Designing a minibinder against the DUF6924 domain-containing protein from Aeromicrobium

Target sequence: MFEFPEGATPLVRTWFGDHAAWQAVLAEVVTRAQERDEFAYVETVDDPTLATLSLAELAALHPSPTGLSLVIVADQHAMTESGLPLLLLRADGTVPPEQMRVEAEHVAIVEINVAQLANLDWEDFAGRVDPDGVFRGFR

Starting binder: FEEDVRKIAIILRSAGAGEHADKVEEKAEEGGTIEEVVRLAEEALEDNEDDFDLQFELENLLDKIKAQ

All structures and binding changes described here are computed predictions, not laboratory measurements.

1. Problem: In the binder, R6 forms a salt bridge with target E38, I10 rests on target I112 and L117, and F56 on target R128 and F138. Binder E57 lies against target I109 and L120 and hydrogen-bonds to N113 and N119. Do R6K, I10R, F56Q and E57Y together weaken or strengthen the predicted grip? Solution: They weaken it greatly, and the starting design remains the baseline. No reliable complex emerges, though placing a charge against nonpolar residues may be part of the trouble.

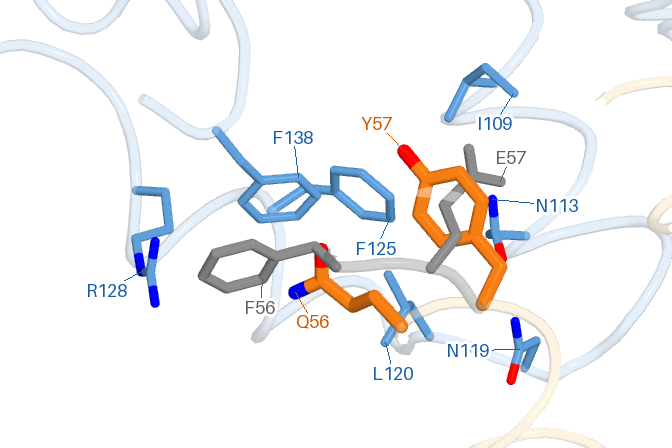
E57Y and F56Q near target I109, N113, R128 and F138, with old side chains gray, new ones orange and target residues blue. In every panel, a dashed line is a polar contact in that particular model; the text follows the consensus of the predictions, so the two can differ.

2. Problem: Binder E26 has no lasting target contact, while E57 sits among target I109, N113, N119 and L120. Tighter or looser predicted binding after E26K and E57Q? Solution: Tighter, and this variant becomes the baseline. Q57 keeps the same contacts and K26 gains none. A neutral amide may be easier to bury than a carboxylate, but the edits are not tested separately.

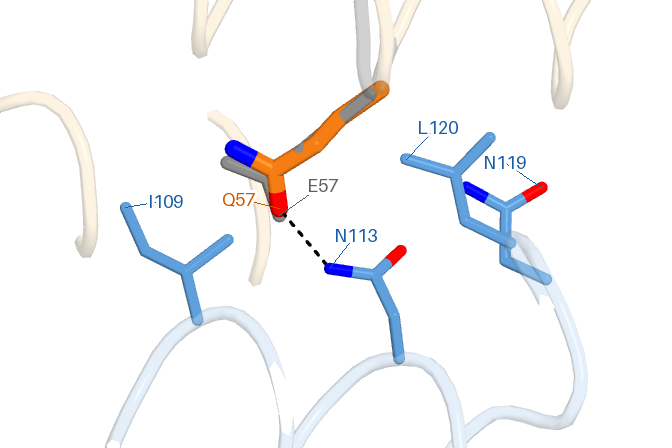
E57Q beside target I109, N113, N119 and L120.

3. Problem: Binder R13 grazes target R36 and D37, and F52 leans on target F138 and R139. What is the net effect of R13A and F52L on modelled binding? Solution: A net loss, so the baseline stands. A13 skims the same residues plus target F39, and L52 keeps both partners. These contacts do not explain the loss.

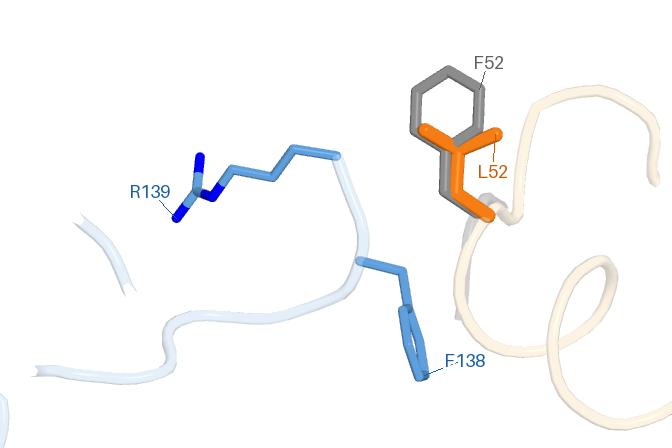
F52L beside target F138 and R139.

4. Problem: F52L returns, again facing target F138 and R139, now with F1M at the binder's tip, which has no stable target contact. Is this variant a predicted improvement or a regression? Solution: A large improvement, and both edits enter the baseline. Neither position changes partners, so the cause is unclear. Having appeared in both a loss and a gain, F52L cannot simply take the credit.

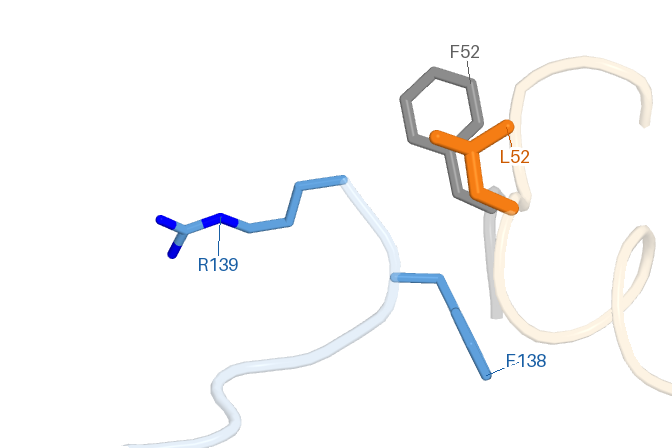
F52L with target F138 and R139.

5. Problem: Binder A9, A15, G18 and V38 all lack persistent target contacts. Do A9K, A15N, G18K and V38I weaken or strengthen the computed grip? Solution: They strengthen it, and all four are carried forward. Only N15 reaches the target, brushing R36 and I109. The benefit could lie there or in the binder's own fold or charge.

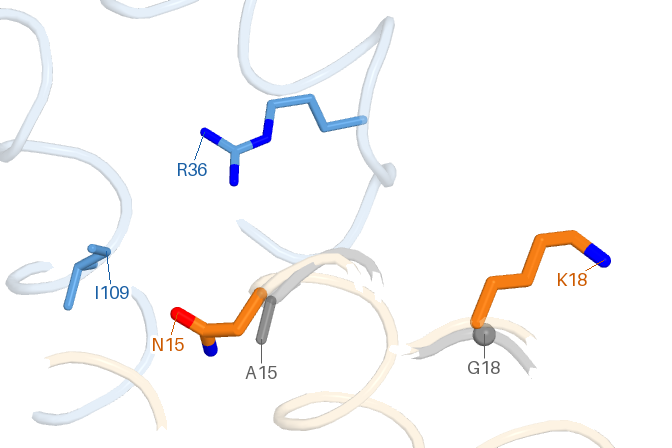
A15N and G18K, with target R36 and I109.

6. Problem: Binder I11 rests on target L117, while N60 touches target L120 and hydrogen-bonds to both the backbone and side chain of N119. Tighter or looser predicted binding after I11V and N60D? Solution: Looser, and the baseline stays. V11 only grazes target L117 and N119, and D60 keeps its neighbours without the hydrogen bonds. Binder D53 also loses target I109, and binder K64 its bond to the target A118 backbone. Aspartate cannot donate a hydrogen bond as asparagine does, and valine has less reach, so both edits may contribute.

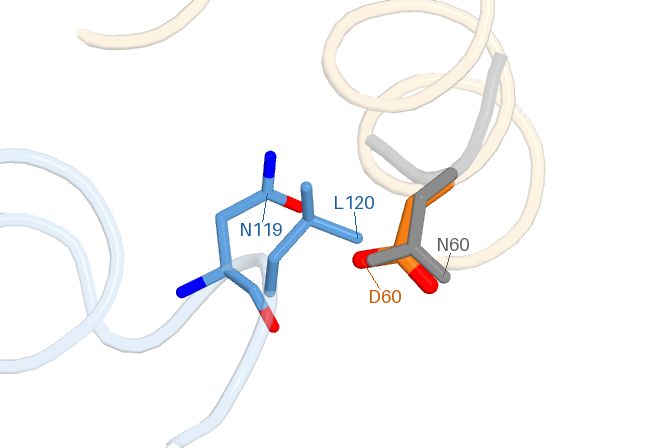
N60D beside target N119 and L120.

7. Problem: Binder I10 now touches target F39 and L117, I11 meets target L117, F56 meets target R128 and F138, and L61 meets target N119. What is the net effect of I10L, I11M, F56I and L61Y on modelled binding? Solution: A large net loss, so none is kept. L10 and Y61 retain their partners, but M11 merely skims the target and I56 trades target R128 for L120. Binder Q57 gains target I109, while binder D53 loses its hydrogen bond to the target F138 backbone. Shape, and not just nonpolar character, appears to matter.

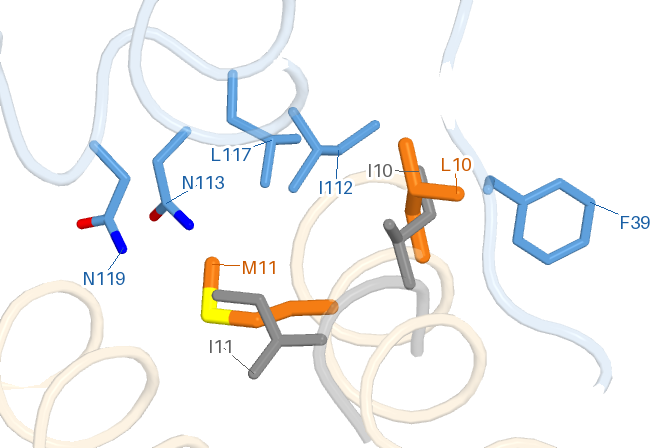
I10L and I11M near target F39, I112, L117 and N119.

8. Problem: Binder K7 lies along target L117 and hydrogen-bonds to its backbone, and L52 touches target F138 and R139. Is the K7L, L52Y variant a predicted improvement or a regression? Solution: A regression, leaving the baseline unchanged. Both new residues keep their neighbours, but L7 has no amine to offer the backbone carbonyl. That missing bond is a plausible cause, although Y52 may share the blame.

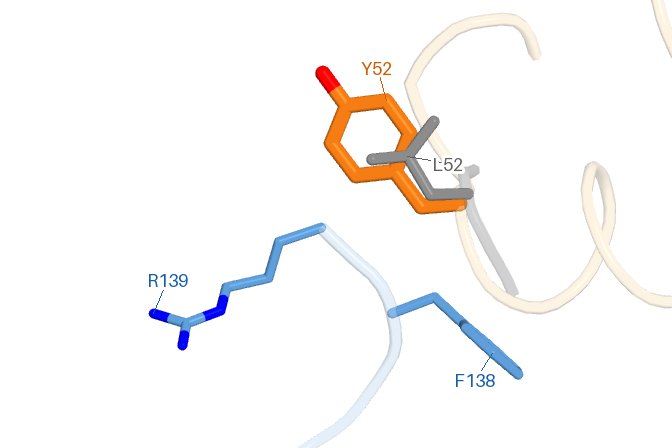
L52Y beside target F138 and R139.

9. Problem: Binder R13 now rests on target F39, while Q57 touches target L120 and hydrogen-bonds to N113 and N119. Do R13E and Q57D weaken or strengthen the computed grip? Solution: They weaken it sharply and are dropped. D57 keeps those contacts, but E13 only brushes target R36. Packing also lapses between binder K7, I10 and D53 and target L117, F39 and I109, respectively. Negative charge may be unwelcome near target D37 and E38, and costly to bury at binder position 57.

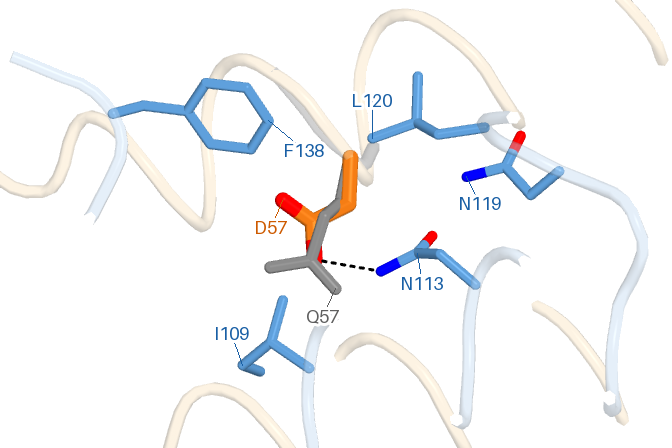
Q57D among target I109, N113, N119 and L120.

10. Problem: Binder S14 lightly touches target R36, D37 and I112, and L52 meets target F138 and R139. Tighter or looser predicted binding after S14M and L52H? Solution: Neither, really, so the baseline holds. M14 settles against target E38, A108, I109 and I112, and H52 keeps both partners. Binder I10 and Q57 add target I112 and I109, respectively. More contact does not necessarily bring a predicted gain.

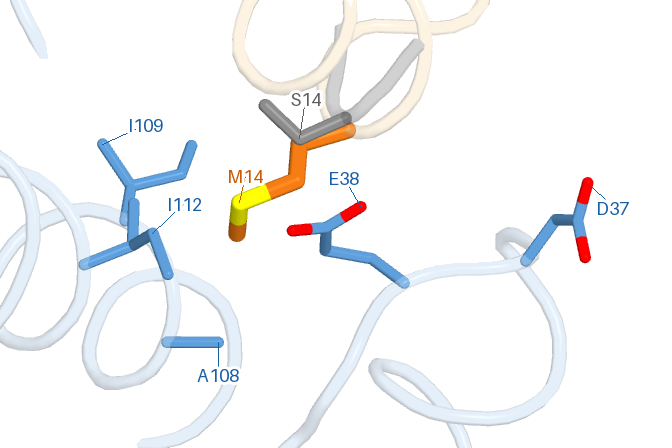
S14M among target E38, A108, I109 and I112.

11. Problem: Binder R6 now only grazes target L117, while L61 presses against target N119 and hydrogen-bonds to it through its own backbone. What is the net effect of R6L and L61E on modelled binding? Solution: A large net loss, and both are discarded. L6 has no lasting contact, and E61 keeps the bond but loses the packing. That lost packing may matter, as may making an acidic binder more negative against an acidic target.

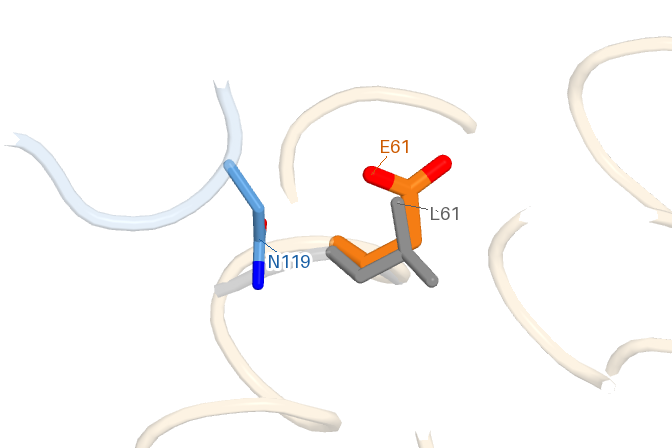
L61E beside target N119.

12. Problem: Binder S14 skims target R36, D37 and I112, and F56 lies against target R128 and F138. Is the S14T, F56E variant a predicted improvement or a regression? Solution: Neither; it performs on par and is not adopted. E56 forms a salt bridge with target R128 and still touches F138. Binder T14 and Q57 reach target I109, I10 reaches target I112, and R13 pairs with target D37. These additions may offset the loss of the aromatic ring.

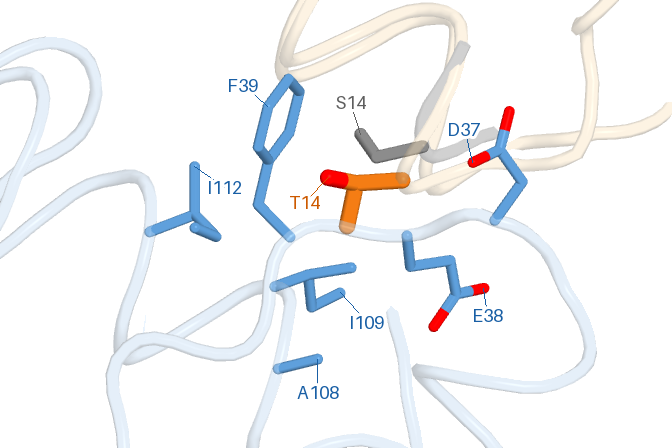
S14T near target D37, F39, I109 and I112.

13. Problem: Binder I10 touches target F39 and L117, I11 target L117, L52 target F138 and R139, and Q57 target N113, N119 and L120. Do I10L, I11Q, L52A and Q57M weaken or strengthen the computed grip? Solution: They weaken it greatly, and the baseline stands. Among other gains, L10 adds target I112, Q11 hydrogen-bonds to target N119, and M57 spreads onto target I109, F125 and F138. However, M57 loses the hydrogen bond to target N113, K7 its bond to target L117, A52 its contact with target F138, and D53 its contact with target I109. The new packing probably cannot replace these interactions.

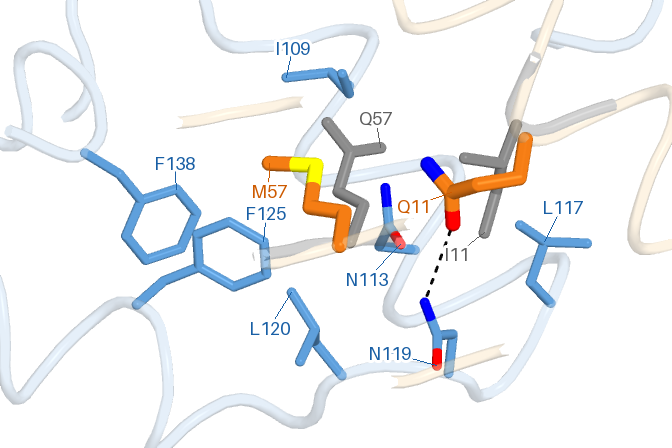
Q57M and I11Q near target N113, L117, N119 and F125.

14. Problem: Binder I10 meets target F39 and L117, N15 brushes target R36 and I109, and L61 meets target N119. Binder D53 touches target I109 and F138, hydrogen-bonding to the latter's backbone. Tighter or looser predicted binding after I10M, N15L, D53V and L61K? Solution: Much looser, so nothing is carried forward. The binder cannot be placed reliably, leaving no contacts to interpret. Valine's inability to form a side-chain hydrogen bond is one possible cause.

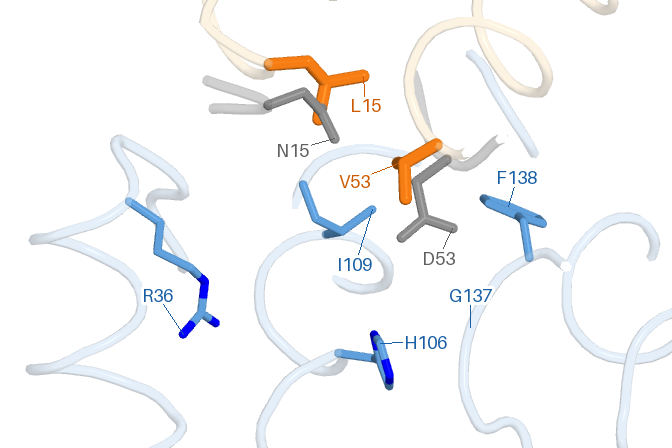
D53V and N15L near target R36, H106, I109 and F138.

15. Problem: Binder R13 leans on target F39, while N60 hydrogen-bonds to target N119 and touches L120. What is the net effect of R13Q and N60G on modelled binding? Solution: A large net loss, and the baseline remains. Q13 gains hydrogen bonds to target D37, but G60 loses touch with the target. Binder L61 and K64 also lose their bonds to target N119 and A118, respectively. Together with the N60D variant, this suggests that N60 secures this target loop; glycine may also destabilize the binder's helix.

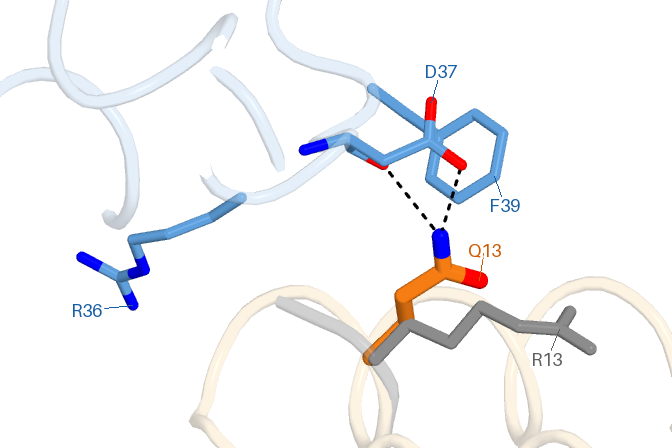
R13Q beside target R36, D37 and F39.

16. Problem: Binder A17 sits in a loop with no regular target contact, and L52 touches target F138 and R139. Is the A17V, L52F variant a predicted improvement or a regression? Solution: Neither, and the baseline is retained. V17 gains no contact, F52 has the same partners, and binder Q57 adds target I109. Leucine thus shows no clear advantage over phenylalanine, unless A17V masks it.

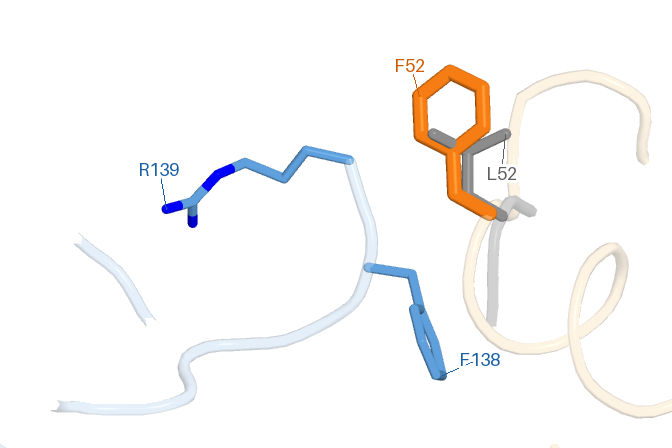
L52F beside target F138 and R139.

The best design is variant 5, which carries F1M, A9K, A15N, G18K, E26K, V38I, F52L and E57Q and is predicted to bind far better than the start.

Final binder: MEEDVRKIKIILRSNGAKEHADKVEKKAEEGGTIEEVIRLAEEALEDNEDDLDLQFQLENLLDKIKAQ

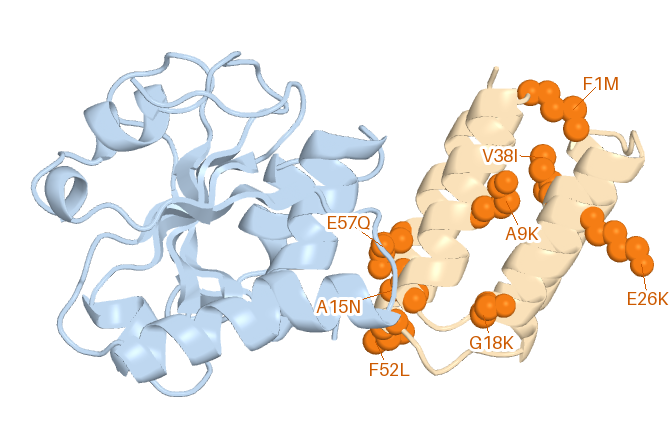
The whole final complex, with the target pale blue, the binder pale orange and side chains that differ from the start as orange spheres.

What, then, does this target want? The predictions favor a binder whose first and fourth helices close around target L117 to L120. On the first helix, they favor K7 to bond with the target L117 backbone, isoleucines at 10 and 11 to cover that leucine, and I10 and R13 against target F39. On the fourth, they favor D53 for the target F138 backbone, the neutral amides Q57 and N60 for target N113 and N119, L61 against target N119, and K64 for the target A118 and N119 backbone.

Binder positions 14, 52 and 56 look more tolerant: 14 accepts methionine or threonine, 52 leucine, phenylalanine or histidine, and 56 phenylalanine or a glutamate paired with target R128. The predictions disfavor variants with acids at binder positions 13, 57, 60 or 61, and those that trade hydrogen bonds for nonpolar bulk. Since every variant combines edits, each single-position preference remains an inference.